Client: Which surface of the target, bacterial transcription elongation factor GreA, does my 79-residue minibinder cover?

Target: MDSDPIYLSKQGLLKLERELKKLKTVDRPAIISEIKRAMQMGDLSENAEYHAAKETQVHLERKIAELEDKLSRARSIETSNIPSDKAYLFAKVRVKDLKNGEEIEYQLAPPDEADVDNDIISVKSPIGAALLGKELGDQVEIKVPAGIVRYEIMKISRE

Starting binder: MFEELEKVLKKPPKSKEEFNFMQVLFEQVIIMYPPKSKEAKEKADKIYEIFEEYYKTGKYDAEKAVKEVKELIKLLKAQ

Co-folded model of the target and the binder:
Amino acid sequence: MDSDPIYLSKQGLLKLERELKKLKTVDRPAIISEIKRAMQMGDLSENAEYHAAKETQVHLERKIAELEDKLSRARSIETSNIPSDKAYLFAKVRVKDLKNGEEIEYQLAPPDEADVDNDIISVKSPIGAALLGKELGDQVEIKVPAGIVRYEIMKISRE
Amino acid sequence: MFEELEKVLKKPPKSKEEFNFMQVLFEQVIIMYPPKSKEAKEKADKIYEIFEEYYKTGKYDAEKAVKEVKELIKLLKAQ
């Protein structure tokens, strides 16, 4: 391990590769064309369009560099046929909030595959770390910034 | 999780499914307890090499796997 690896599912790796390919083959040529168009003969607004396009280009190139770095450090994790007797990495874990009875389904993921908006949480997060390795019916108490949360594990699956 | 990893790695996998599970257990340990020292990183790399050898040839060096994982766990606990 000469550099710090990042860990991704095989699907997560393919997703990043597709995103990088799109950025380099679609988005990059498009912003180059937009910059060229903004530089041609124009009106008073052409400077604003040029500067906006250049700002977009800077963001795009930073994103490309970030993805290239991630892919160079990536190690793929095979996710098929993982047991569901415990909440292993990539498990879907349905929990019940013991305070209000509300049920939430989390998917455990490596930090670099987390997507909080879709309830895909990092195993290094407080909730993820507390759920990792737990079994059906286990209760966990988790200290989060907003206070203490208590969950009961209602279901573990691999979907 | 350290004990489960050690238990699972001491025997050759009997199927592709068992091999996948071994890899997931190893990787979740490494994610939760990243090797920081050069020695810990080298031990983790040796375990990856054992997995690679199994993937390519079907040969699993269980004696080396047990030795390397025990030493790795000791180093990770010390971090």

Consultant: It covers strands and loops around target Y7 and R75 to L89, extending to P111, V123, K124 and L132. Binder helix 2 supplies most contacts, flanked by helices 1 and 3. All structures and binding effects here come from prediction, not laboratory measurement. Each trial changes the best binder so far, the parent sequence.

Client: Does E4->W, in helix 1, compromise recognition of the target?

Consultant: Yes, predicted recognition is severely compromised. E4 forms a salt bridge with target K86 and hydrogen-bonds to target Y88, whereas the variant has no reliable bound structure. Losing the charge and adding bulk may both matter.

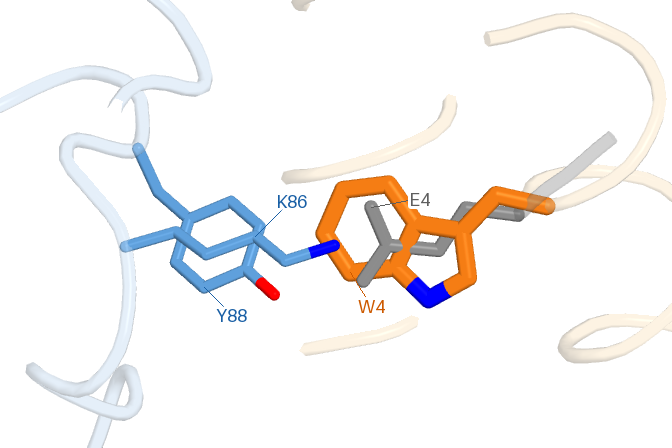
E4->W, overlaid on the parent's pose beside target K86 and Y88, with the old side chain gray, the new one orange and target residues blue. These views use one predicted model apiece and draw its polar contacts as dashes; some don't hold up in repeat predictions, and the text doesn't count them.

Client: Characterise the binding outcome of E4->D.

Consultant: Predicted binding is essentially unchanged. The shorter acid keeps the bridge to target K86 but loses target Y88, suggesting that the charge matters more. E4 stays.

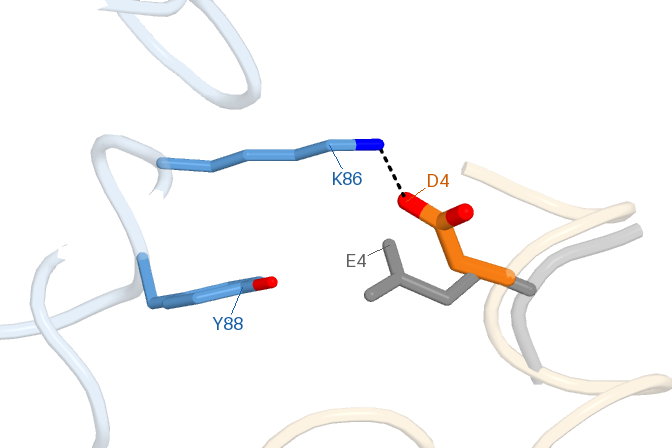
E4->D beside target K86 and Y88.

Client: Rate L25->A and Q28->M in helix 2, with A44->V in helix 3.

Consultant: Very harmful, the predictions suggest. L25 rests against target Y88, Q28 hydrogen-bonds to the backbone of target L89, and A44 has no lasting contact. Alanine shrinks a hydrophobic surface and methionine lacks the amide, but the variant's placement is uncertain and no single substitution can be blamed.

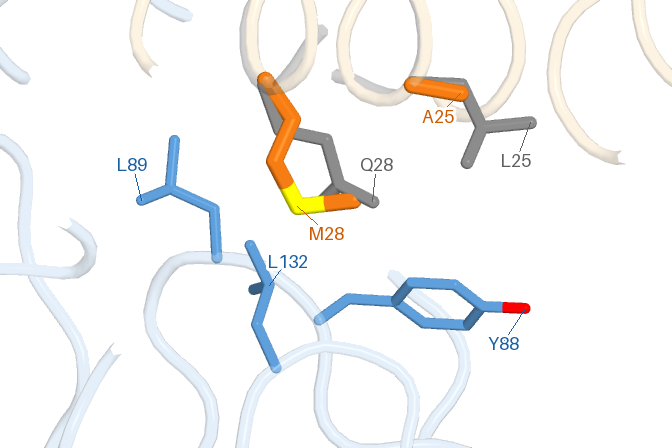
Q28->M and L25->A near target Y88, L89 and L132.

Client: How do E17->T and F21->W in helix 2, with D45->A in helix 3, affect the bound state?

Consultant: It is predicted to be destabilised. T17 still touches target N81, and W21 still meets target P83 and Y88, but A45 loses the salt bridge to target R75. That loss or tryptophan's bulk could contribute.

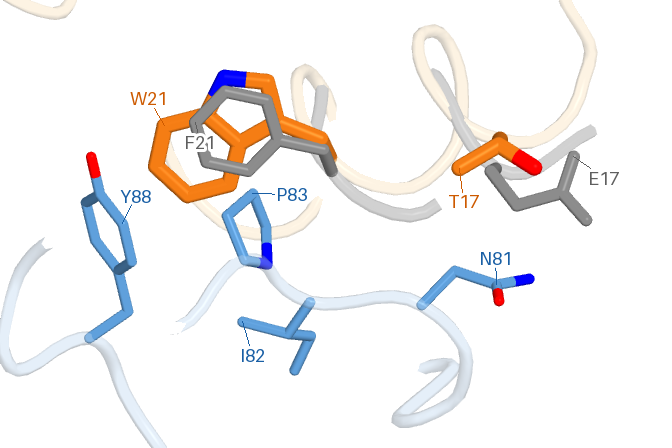
F21->W and E17->T near target N81, I82, P83 and Y88.

Client: Does F21->L compromise recognition?

Consultant: No, predicted recognition improves, and this becomes the parent sequence. Leucine keeps phenylalanine's contacts with target P83 and Y88, although some others lapse, including binder Y48's hydrogen bond to target Y7. A smaller nonpolar side chain may sit more comfortably here.

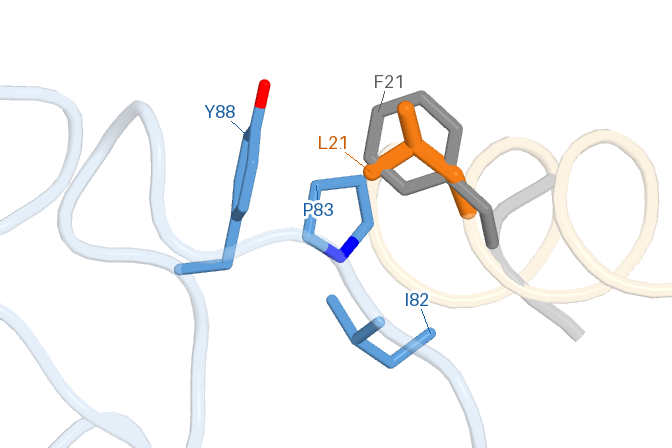
F21->L beside target I82, P83 and Y88.

Client: Characterise the outcome of Y48->W, in helix 3.

Consultant: Predicted binding is greatly impaired. Tyrosine lies against target R75; tryptophan keeps that contact and adds target Y7, which binder E27 also touches again. These contacts do not explain the drop.

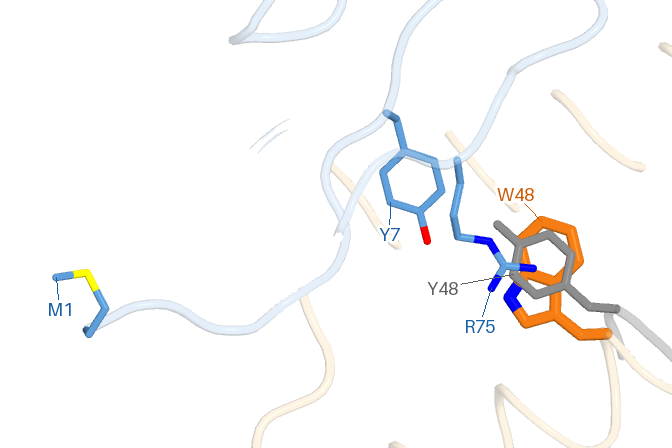
Y48->W near target M1, Y7 and R75.

Client: Rate L21->Y as a modification.

Consultant: Very harmful to binding, most likely. Tyrosine retains target P83 and Y88 and even hydrogen-bonds to the latter, while binder N20 loses its packing on target E78. Despite polar contacts regained in helix 3, position 21 seems to prefer something compact and nonpolar.

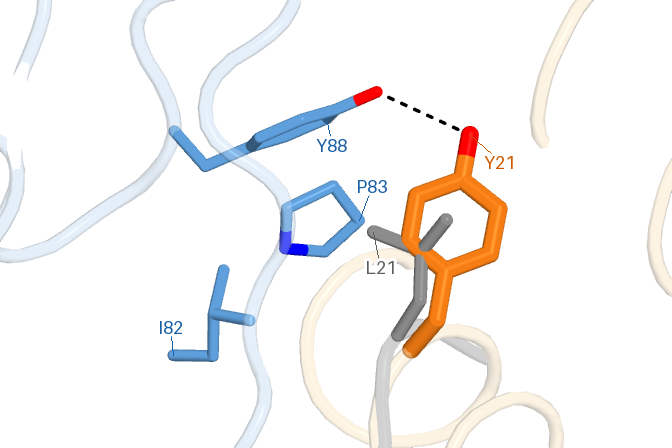
L21->Y beside target I82, P83 and Y88.

Client: What is the impact of I31->L, in helix 2, on the bound state?

Consultant: It is strongly destabilised in the prediction. Both residues touch target Y7 and keep a backbone hydrogen bond to target K124, but leucine trades packing on target P111 and K124 for L89 and P110. Their size is the same, so where the side chain branches probably matters.

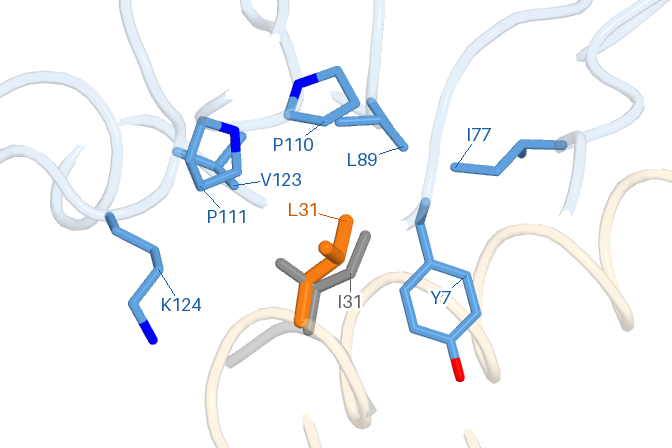
I31->L among target Y7, L89, P110, P111 and K124.

Client: Does E27->A, also in helix 2, compromise recognition?

Consultant: No, recognition is predicted to improve, giving a new parent sequence. Glutamate lies against target I77, whereas alanine only grazes target Y7, I77 and L89. Binder Q23 now reaches target I77, and binder V24 reaches target T79 and L89, although binder I31 and M32 shed some packing. Removing a charge from this largely hydrophobic patch may let the helix settle better.

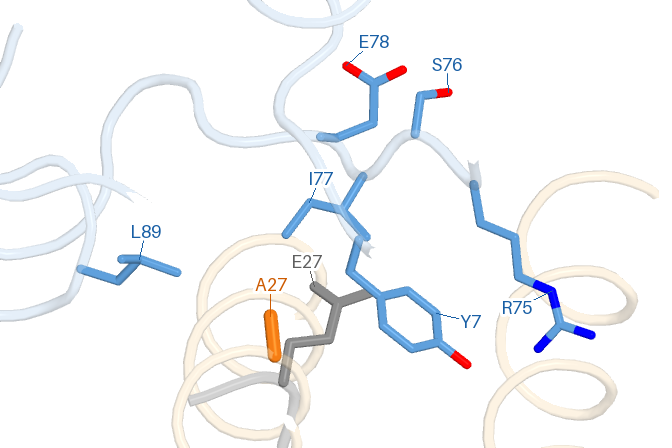
E27->A near target Y7, I77 and L89.

Client: Characterise the outcome of N20->L, in the same helix.

Consultant: Much poorer predicted binding. Asparagine hydrogen-bonds to both the side chain and backbone of target S80. Leucine touches target E78 and N81 but cannot make those bonds, and binder V24 loses target T79 and L89. The polar loop apparently needs a polar partner.

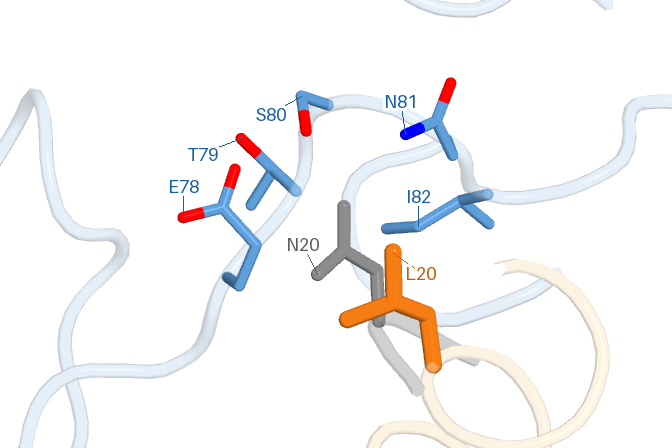
N20->L beside target E78, S80 and N81.

Client: Rate E4->F together with Q23->L and M32->Q in helix 2.

Consultant: Harmful, by prediction. F4 merely rests against target K86 and Y88, without the salt bridge or hydrogen bond. L23 keeps target I77. Q32 keeps target L132 but exchanges packing on target V123 for a hydrogen bond to its backbone. Lost charge or lost hydrophobic packing could each be responsible.

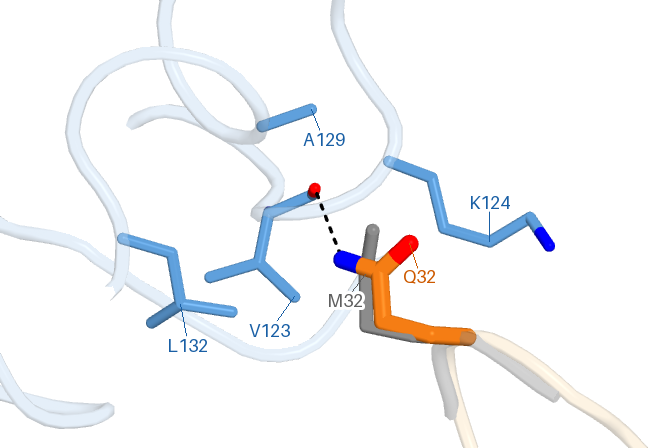
M32->Q near target V123, K124, A129 and L132.

Client: How do M1->Q at the N-terminus, with F26->Q and Q28->K in helix 2, affect the bound state?

Consultant: It is expected to be greatly destabilised, with no dependable pose. In the parent sequence, M1 touches target L132, F26 touches target Y7, and Q28 sits among target Y88, L89 and L132, bonded to the L89 backbone. Lysine may be unwelcome in those nonpolar surroundings, but two hydrophobic side chains disappear as well.

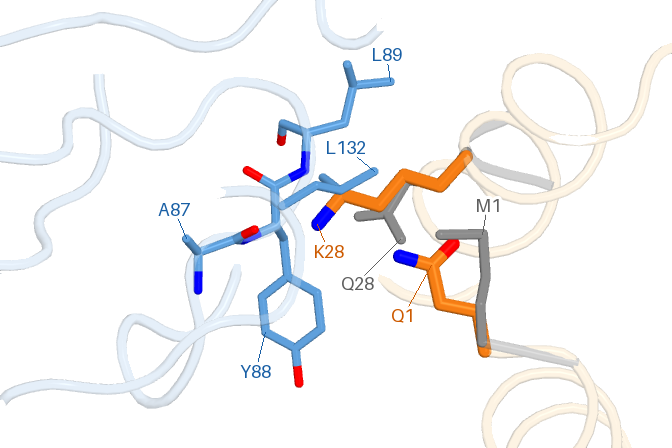
Q28->K and M1->Q, overlaid on the parent's pose near target Y88, L89 and L132.

Client: Does K46->R, in helix 3, compromise recognition?

Consultant: No, predicted recognition is about the same. Neither residue steadily touches the target, and the positive charge is conserved. K46 stays.

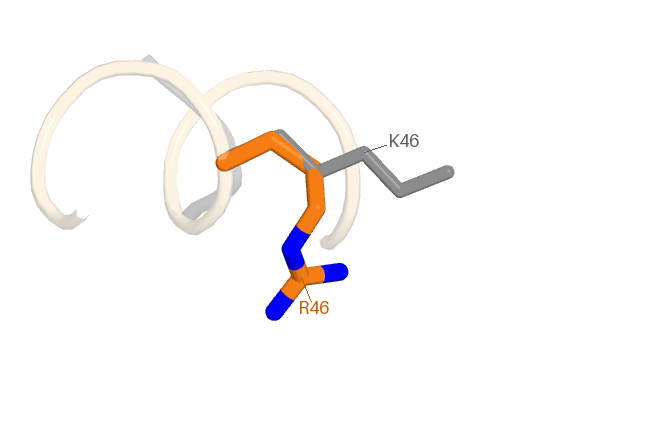
K46->R, with no target residue close enough to be drawn.

Client: Characterise the outcome of L21->E.

Consultant: Predicted binding is badly impaired. Glutamate keeps target P83 but loses Y88, and binder Y48 loses a hydrogen bond to the backbone of target S76. A carboxylate probably replaces leucine poorly between these two rings.

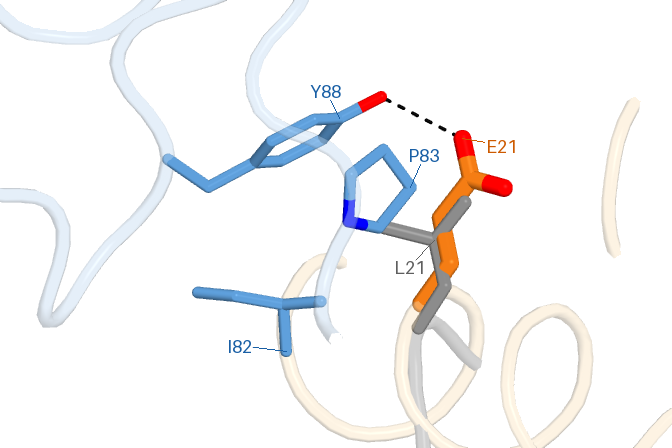
L21->E beside target I82, P83 and Y88.

Client: Rate L5->F in helix 1, Y33->H in the loop after helix 2, and Y48->W.

Consultant: Beneficial, the predictions indicate, and all three enter the parent sequence. Positions 5 and 33 make no persistent target contact before or after. W48 keeps tyrosine's contacts with target Y7 and R75, loses the bond to the S76 backbone and adds I77. Binder E4 also packs against target Y88 again, and binder V24 reaches target F90. Y48->W alone fared badly before E27->A, so its effect may depend on context, and no one substitution earns the credit.

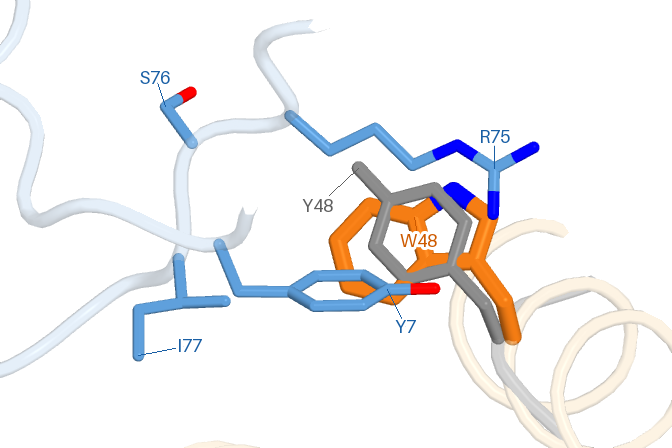
Y48->W beside target Y7, R75, S76 and I77.

Client: What is the impact of E17->G on the bound state?

Consultant: It is predicted to be largely unaltered. Glutamate touches target N81, while glycine only brushes target S80, N81 and I82, so that contact appears dispensable. E17 stays.

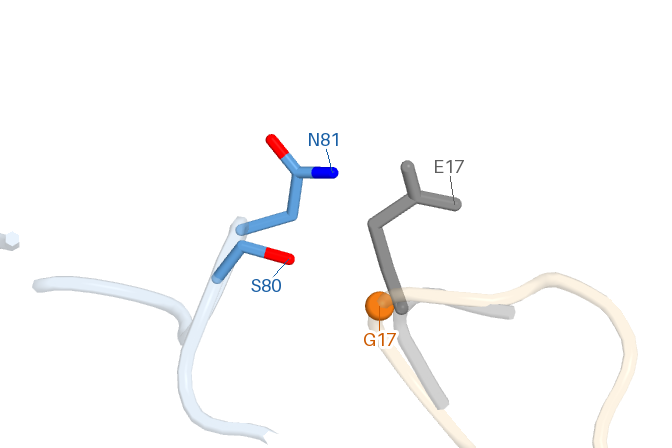
E17->G near target S80 and N81.

Client: Which design is best overall?

Consultant: The one carrying L5->F, F21->L, E27->A, Y33->H and Y48->W. It is predicted to bind far better than the start, with a confidently modelled interface.

Final binder: MFEEFEKVLKKPPKSKEEFNLMQVLFAQVIIMHPPKSKEAKEKADKIWEIFEEYYKTGKYDAEKAVKEVKELIKLLKAQ

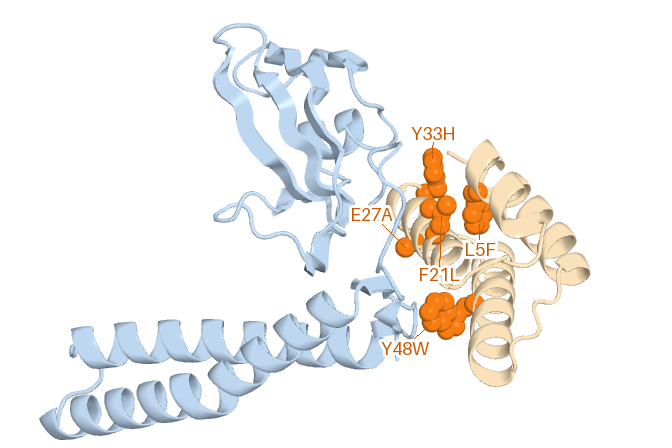
The final complex, with the target pale blue, the binder pale orange and side chains that differ from the start as orange spheres.

Client: What does this target want from a binder?

Consultant: The predictions favor a helix with closely fitted hydrophobic side chains: leucine at binder position 21 against target P83 and Y88, isoleucine at 31 against target P111 and K124, and a small alanine at 27. Around these, they favor an acid at 4 for target K86 and asparagine at 20 for target S80.

Binder L25, F26, Q28, M32 and D45 also form the interface and seem worth keeping, though they change only in combined trials. An aromatic at 48 covers target Y7 and R75, with tryptophan favored only in the final context. Positions 17 and 46 tolerate the substitutions tried. Avoid bulky aromatics at 4, large rings or a negative charge at 21, and leucine at 20 or 31.